Mutating a minibinder against the RusA endonuclease

The target was the crossover junction endodeoxyribonuclease RusA from Thermincola ferriacetica.

Target sequence: MLEKITLIIPGRPVPMVRMTRRGKYVKPRAQQYLDYLNAIAGYCYTVRPRPLLWDNISVDAAVYLPEGRRGDLDNYLKAFLDGLQRGGVFTDDKIVTEARVKIIPCPRGREKAEITIRKIG

Starting binder sequence: SKLSEEEFEKAKELFPEAVEKIFDIYAEAGDKDEDVKEELKKVFDEKFDDFKKVVKNKEILDKLEKLKKKADEEGGFVKVMDDFMKIVFQ

Computed backbone of the complex, before any changes:
């Protein structure tokens, strides 16, 4: 039977931050990214029943952002996958066999991420 | 040790507000190298107190108190946020 989880993460979505030689350099952006992963994981922890025991999944993400400056699309997907893994949706990333991300324009103050995870098979 | 179903549901209701407050703080700081640690600490302290009101399991409360003391002494809210989520929701 098909099973589905939808997470709605409030606030401006945060893309993965590349750690440089100064990756231990603690800037607000690095802290923000780690907190965003923790937020995604927290939402995952609230899903019941656990453990999920899924062995083949798809991830579909929508990134709601106002027009203007933003991060690269693939870095948002990486943040979502990292957050889901931290939250125990999967431990082996090979079970993620489909992934999709899109940018959806929105007014300022309406930013969010919608992350849908579906069991395949 | 785990939360009871009642404790879990009450804690779950508090979580979205905490997330929203944290990311409002980050949004106001923007792309600048601005230290938001004091603002984040206020949210953490407020939510910590809120969670204490709904958690009755003494073993979990003891873990949360130890984590709070560590965060107050070291100022590592990013690191302790992950541990907090695991204690409360796992």
């Amino acid at each position: 039977m098909l099973e589905k989880i939808t997470l709605i993460i409030p606030g401006r979505p945060v893309p993965m931050v590349r750690m440089t030689r100064r990756g231990k350099y603690v800037k607000p952006r690095a802290q923000q990214y780690l907190d965003y992963l923790n937020a995604i994981a927290g939402y995952c922890y609230t899903v019941r029943p656990r453990p999920l025991l899924w062995d083949n999944i798809s991830v579909d993400a929508a990134v709601y952002l106002p027009e203007g400056r933003r991060g690269d699309l693939d870095n948002y997907l990486k943040a979502f996958l990292d957050g889901l893994q931290r939250g125990g949706v999967f431990t082996d990333d090979k079970i993620v066999t489909e992934a999709r991300v899109k940018i959806i324009p929105c007014p300022r103050g309406r930013e969010k991420a919608e992350i849908t995870i579906r069991k395949i098979g | 040790s785990k939360l009871s179903e009642e404790e879990f549901e009450k804690a779950k209701e508090l979580f979205p507000e905490a997330v929203e407050k944290i990311f409002d703080i980050y949004a106001e700081a923007g792309d600048k190298d601005e230290d938001v640690k004091e603002e984040l600490k206020k949210v953490f302290d407020e939510k910590f107190d809120d969670f204490k009101k709904v958690v009755k399991n003494k073993e979990i409360l003891d873990k949360l108190e130890k984590l709070k003391k560590k965060a107050d002494e070291e100022g590592g809210f990013v690191k302790v946020m992950d541990d907090f989520m695991k204690i409360v929701f796992q």

Every structure and outcome described here was a computed prediction, and none was measured in the laboratory.

1. The first step was F89V, in the binder's fourth helix, where Phe89 rested against the target's Tyr45 and Thr46. With valine installed, the binder was predicted to be far inferior to the starting design, which remained the template for the next mutations. No reliable pose emerged. Valine is short and a mediocre helix former, so it probably could not replace the broad face of the ring.

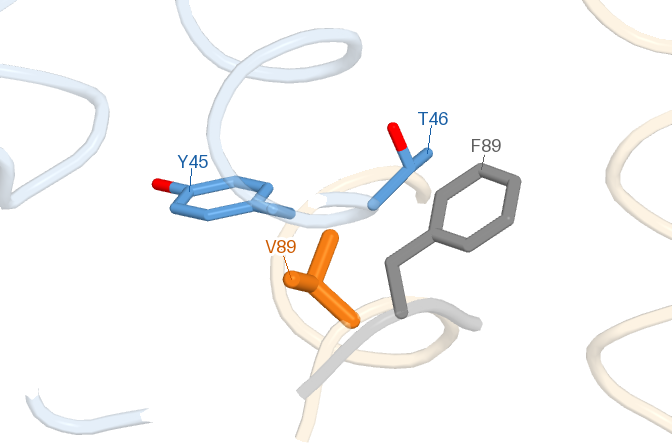
F89V laid onto the earlier pose beside the target's Tyr45 and Thr46, with the old side chain gray, the new one orange and target residues blue. Dashes in these pictures mark polar contacts in a single prediction; the discussion ignores those that don't recur across predictions.

2. Next came Y26W/D33N/F89Y. In the binder's first helix, Tyr26 lay against the target's Gln32 and hydrogen-bonded to its Asp35. The binder's loop residue Asp33 grazed the target's Pro28, and Phe89 sat as before. The predicted outcome was essentially no change in affinity, and the template stayed. Trp26 kept the hydrogen bond and also reached the target's Pro28 and Gln31, Asn33 settled against Pro28, and Tyr89 retained phenylalanine's partners. The binder's Phe23 lost some packing, which may have offset the additions.

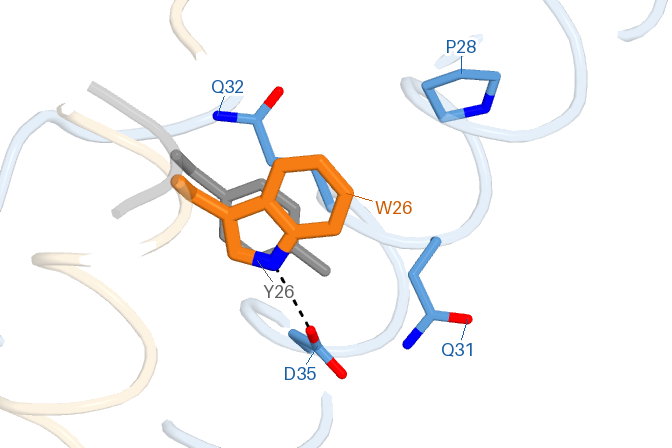
Y26W with the target's Pro28, Gln31, Gln32 and Asp35.

3. V19W replaced a first-helix valine that touched the target's Pro10 and Ala39. The mutation was expected to weaken the complex and was dropped. Trp19 left Pro10 and lay across the target's Asp35, Asn38 and Ala39, while the binder's Phe15 and Phe23 both lost contacts. The indole was probably too bulky to fit between those rings without disturbing them.

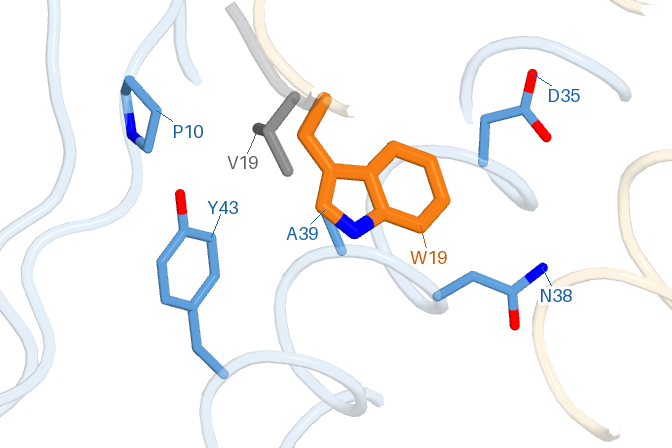
V19W with the target's Pro10, Asp35, Asn38, Ala39 and Tyr43.

4. F15Y/D31E altered two first-helix residues: Phe15, which covered the target's Ala39, Gly42 and Tyr43, and Asp31, which made a backbone hydrogen bond with the target's Arg29. Taken together, the mutations appeared to favor binding in the model, and this became the template. Tyr15 preserved the packing and added a hydrogen bond to the backbone of Ala39, whereas Glu31 merely leaned on Arg29. A hydroxyl anchoring an already seated ring was a plausible explanation, although neither mutation was tried alone.

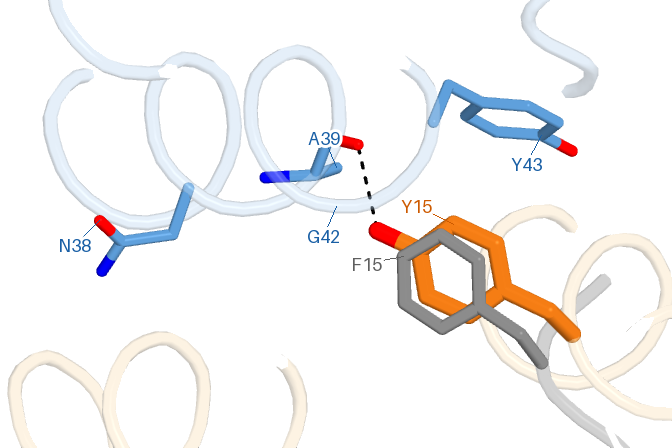
F15Y with the target's Asn38, Ala39, Gly42 and Tyr43.

5. F8L/Y15L/K86F changed that tyrosine along with Phe8, in the first helix, and Lys86, in the fourth. Phe8 touched the target's Thr46 and Arg48, and Lys86 lay along its Tyr45. The computed verdict was a large loss, so the template was kept. The variant could not be placed with confidence. Leucine at 15 offered neither a flat ring nor a hydroxyl, making it a reasonable suspect, but the other mutations could have contributed.

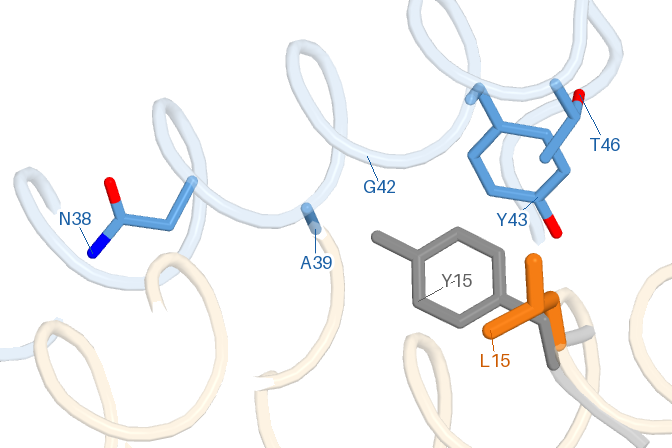
Y15L laid onto the earlier pose, near the target's Ala39, Gly42 and Tyr43.

6. E20I/A27G also fell in the first helix, where Glu20 touched the target's Pro10 and Ala27 its Arg12. With this pair installed, the binder was predicted to be inferior, and it was set aside. Ile20 still met Pro10, but Gly27 made no lasting contact, and the binder's distant Phe89 lost a backbone hydrogen bond with the target's Arg48. Glycine may have loosened the helix, or isoleucine may have suited a partly exposed site poorly.

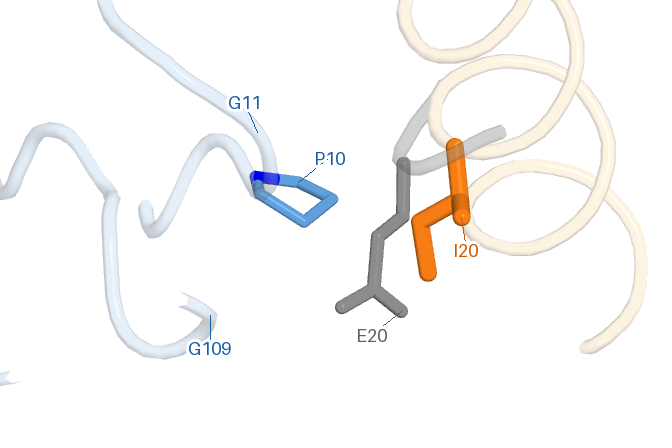
E20I with the target's Pro10 and Gly11.

7. D82A trimmed a fourth-helix aspartate that packed against the target's Asn38. In the starting model it had also formed a salt bridge with the target's Arg86, but that was absent from the template. The predicted outcome was a large gain of affinity, and the mutation was carried forward. Ala82 still touched Asn38 and the binder's Lys79 joined it, while a few contacts elsewhere lapsed. The contacts alone did not explain so large a gain. Alanine may have spared the cost of burying a carboxylate while steadying the helix.

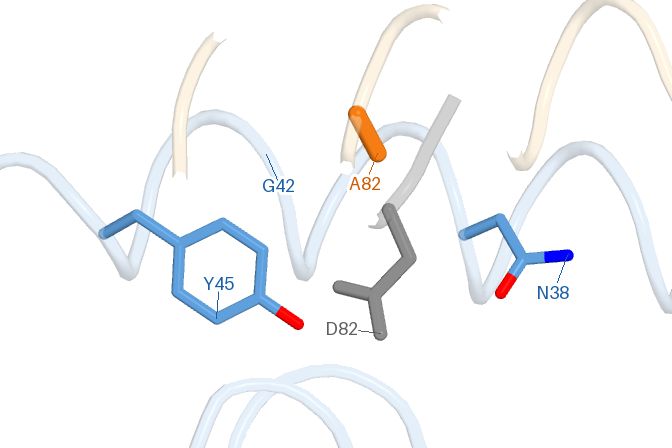
D82A, with the old binder laid onto the new pose, near the target's Asn38, Gly42 and Tyr45.

8. V19F/K79N/A82S changed both of those binder residues facing the target's Asn38, together with Val19, which now touched the target's Pro10, Ala39 and Tyr43. The combination was expected to weaken the complex greatly and was discarded. Asn79 hydrogen-bonded to Asn38 and Ser82 stayed beside it. However, Phe19 lost Pro10, and the binder's Tyr15 lost its hydrogen bond and its packing on the target's Ala39 and Gly42. As in step 3, a ring at 19 seemed to displace its neighbor, though the polar substitutions may also have hurt.

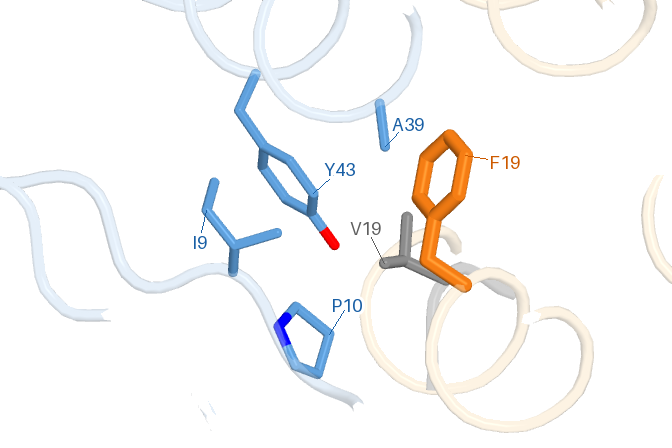
V19F with the target's Ile9, Pro10, Ala39 and Tyr43.

9. V19W/Q90Y paired a change at the same valine with one at the binder's terminal Gln90, which only brushed the target's Arg48. In the prediction, the pair strongly disfavored binding, and the template stood. Tyr90 reached the target's Tyr45 and Arg50, making a backbone hydrogen bond with the latter. Trp19 missed the target's Pro10, and the binder's Tyr15 lost the same interactions as in step 8. New contacts at the tail apparently could not pay for disruption in the center.

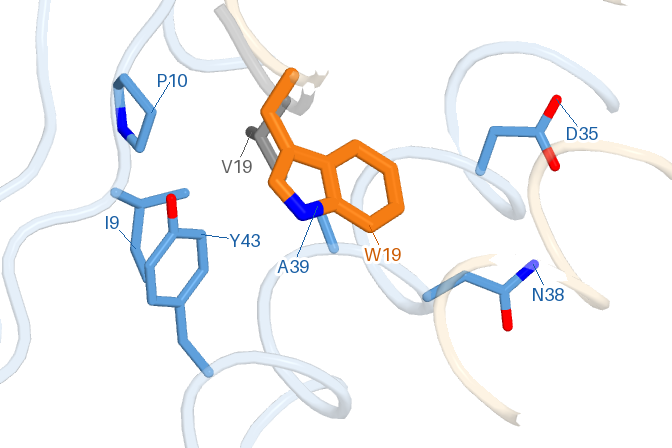
V19W with the target's Pro10, Asp35, Asn38, Ala39 and Tyr43.

10. V19A/F23L shrank Val19 and its neighbor a turn along the helix, Phe23, which spanned the target's Gly11, Val14, Asp35, Tyr36 and Ala39. The computed verdict was a loss, and neither mutation was retained. Ala19 held only the target's Tyr43, and Leu23 only its Pro10 and Tyr36. Both had withdrawn from Ala39, suggesting that this largely nonpolar patch was now underfilled.

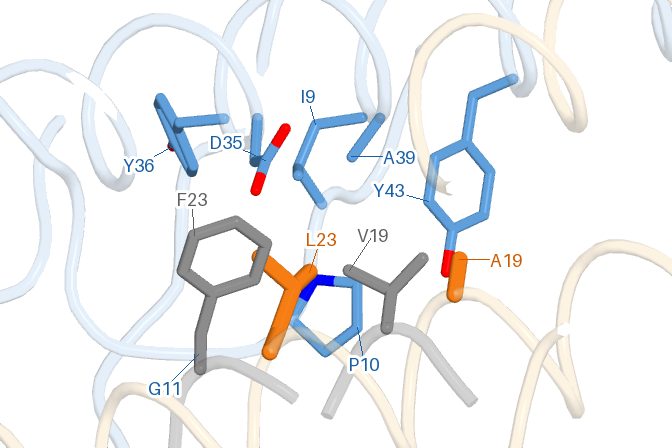
F23L and V19A with the target's Pro10, Asp35, Tyr36, Ala39 and Tyr43.

11. In P16Y/Y26A/K79A, the outgoing Pro16, in the first helix, touched the target's Tyr43. Tyr26 held the target's Gln32 and Asp35, and Lys79 its Asn38. With all three mutations installed, the binder was predicted to be much inferior, leaving the template unchanged. Tyr16 stayed against Tyr43, but Ala26 had no stable contact and Ala79 scarcely reached Asn38. Losing both the ring and the hydrogen bond at 26 was a likely cost, since tryptophan had kept both in step 2.

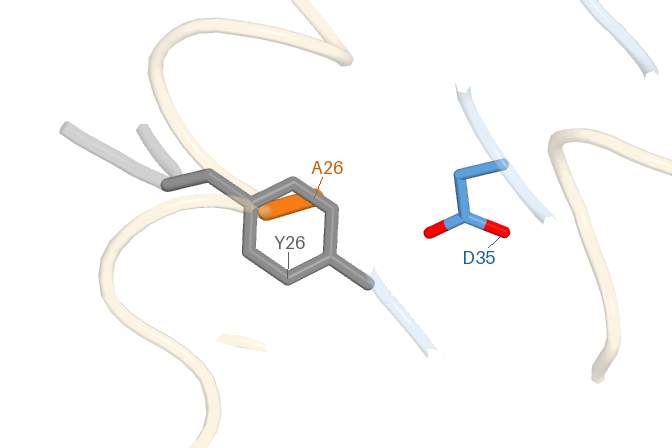
Y26A, with the old binder laid onto the new pose, beside the target's Asp35.

12. A27P/K79P/F89L replaced Ala27, against the target's Arg12; Lys79, against its Asn38; and Phe89, which touched its Thr46 and made a backbone hydrogen bond with its Arg48. The predicted outcome was a large loss of affinity, and the set was rejected. Pro27 lost contact, Pro79 only skimmed the target, and Leu89 met the target's Tyr45 and Thr46 without the hydrogen bond. Proline lacks the amide hydrogen that a helix relies on, so both binding helices may have been distorted, obscuring any effect of leucine.

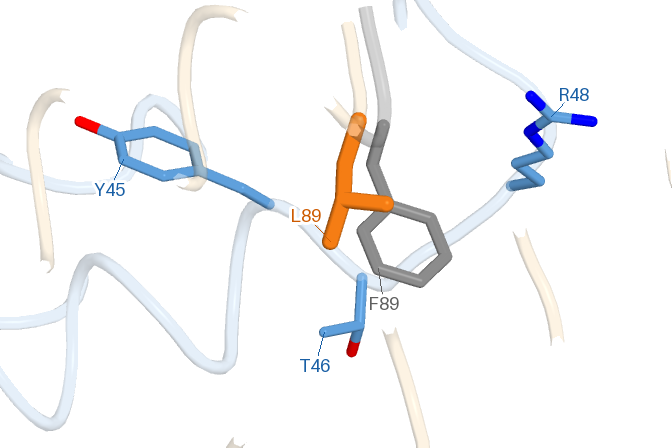
F89L with the target's Tyr45, Thr46 and Arg48.

13. L40K/V78A changed two binder residues near the target's Asp35: Leu40, in the second helix, grazed it, and Val78, in the fourth, packed against it. The pair was expected to weaken the complex substantially and was not kept. Lys40 formed a salt bridge with Asp35 and Ala78 still touched it, but the binder's Phe23, Ala27 and Lys79 each lost a contact. The two hydrophobic side chains may have supported the helical bundle in a way a salt bridge could not replace.

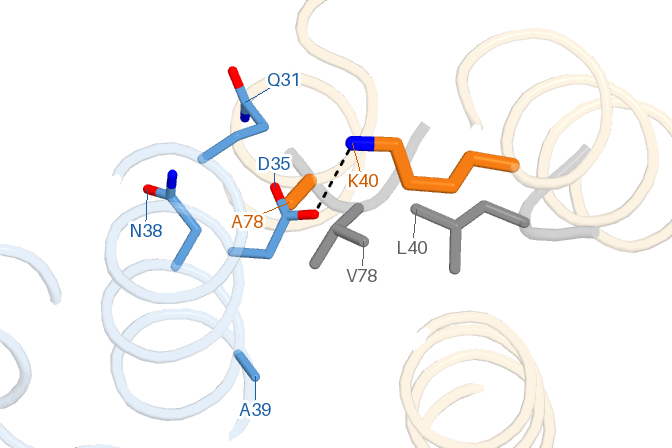
V78A and L40K with the target's Gln31, Asp35, Asn38 and Ala39.

14. V78R/F89L revisited Val78, beside the target's Asp35, and Phe89, beside its Thr46 and Arg48. Taken as a pair, these appeared strongly unfavorable for modelled binding, so the template held. Arg78 hydrogen-bonded to the target's Gln31 and the backbone of its Lys24, and made a backbone hydrogen bond with its Asn38. Meanwhile Leu89 again lost Arg48, and the binder's Phe23 slipped off the target's Gly11 and Ala39. The long arginine may have shifted the pose, or the missing ring at 89 may have outweighed the new bonds.

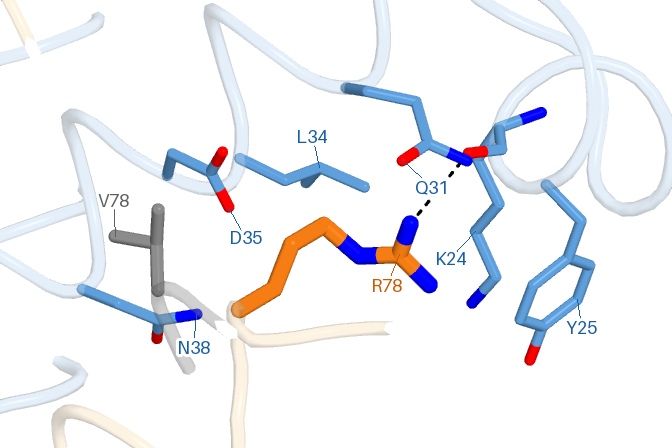
V78R, with the old binder laid onto the new pose, near the target's Lys24, Gln31, Leu34, Asp35 and Asn38.

15. F8L/P16H/E20Q lay entirely in the first helix. Phe8 by now had no persistent target contact, while Pro16 touched the target's Tyr43 and Glu20 its Pro10. The computed verdict was a gain, and this became the template. His16 hydrogen-bonded to Tyr43 and packed on Pro10, Gln20 kept its contact with Pro10, and Leu8 just reached the target's Arg48. Histidine could have helped through its new bond and by relieving the helix of a proline, but the three effects were not separated.

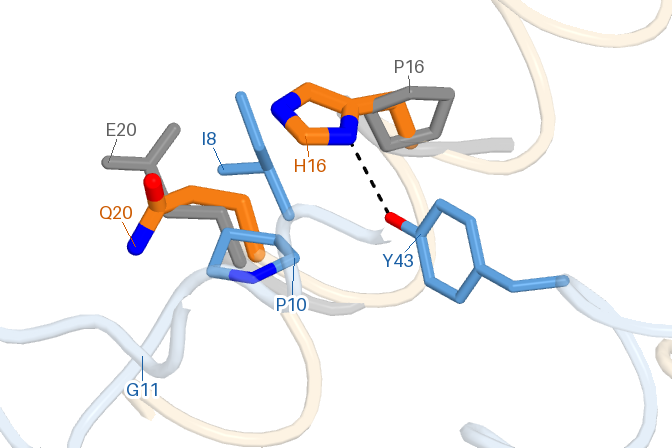
P16H and E20Q with the target's Ile8, Pro10, Gly11 and Tyr43.

16. E34G/K79Y exchanged the binder's loop residue Glu34, which brushed the target's Pro28, and Lys79, which lay on its Asn38. With both mutations installed, the binder was predicted to be about equivalent, and the template stayed. Gly34 made no regular contact, and Tyr79 took over the packing on Asn38. The ring apparently served much as lysine's long aliphatic stem had.

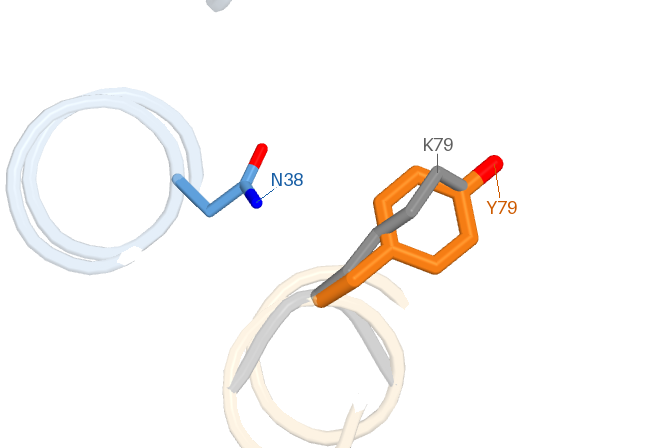
K79Y beside the target's Asn38.

17. E34Q/F89Y changed the same glutamate and Phe89, which now rested on the target's Thr46 and Arg48. The predicted outcome was no appreciable change in affinity, so the pair was not adopted. Gln34 stayed clear of the target, and Tyr89 kept both of phenylalanine's partners. As in step 2, the ring seemed sufficient, with no evident benefit from the hydroxyl.

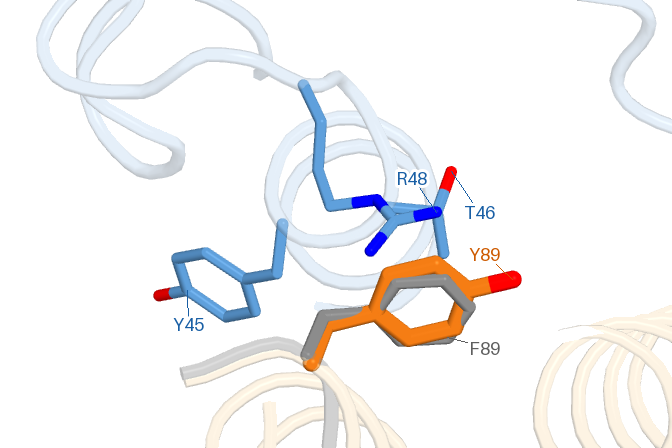
F89Y with the target's Tyr45, Thr46 and Arg48.

The best design was the template from step 15, carrying F8L/F15Y/P16H/E20Q/D31E/D82A. It was predicted to bind far better than the starting design, with a confidently modelled interface.

Final binder sequence: SKLSEEELEKAKELYHEAVQKIFDIYAEAGEKDEDVKEELKKVFDEKFDDFKKVVKNKEILDKLEKLKKKADEEGGFVKVMADFMKIVFQ

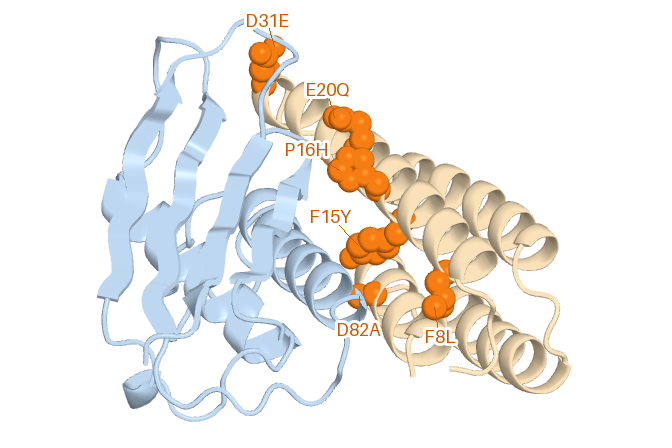
The final complex, with the target pale blue, the binder pale orange and the side chains that differ from the start as orange spheres.

Overall, the predictions favored two intact binder helices lying along the target's helix from Gln32 to Thr46, with the first also reaching the target's Pro10 and Val14. On that first helix, they favored tyrosine at 15, covering the target's Ala39, Gly42 and Tyr43; a compact valine at 19; and phenylalanine at 23, against the target's Val14, Tyr36 and Ala39. Position 26 suited an aromatic residue able to hydrogen-bond to the target's Asp35. Histidine at 16, bonded to the target's Tyr43, and glutamine at 20 belonged to the best design, though their individual worth remained uncertain.

On the fourth helix, the clearest predicted preference was for alanine over aspartate at 82, facing the target's Asn38. Valine stayed in favor at 78, lysine or tyrosine served at 79, and position 89 suited phenylalanine or tyrosine against the target's Thr46 and Arg48. The binder's Met85 and Lys86 completed this face, over the target's Gly42 and Tyr45 respectively.

The predictions argued against large rings at binder position 19 and valine at 89. Less directly, because other mutations came with them, they disfavored trimming the rings at 15, 23 and 26, leucine at 89, a charge at 40, and new prolines or glycines within the binding helices. Added hydrogen bonds and salt bridges did not rescue predicted binding when the central packing was disturbed.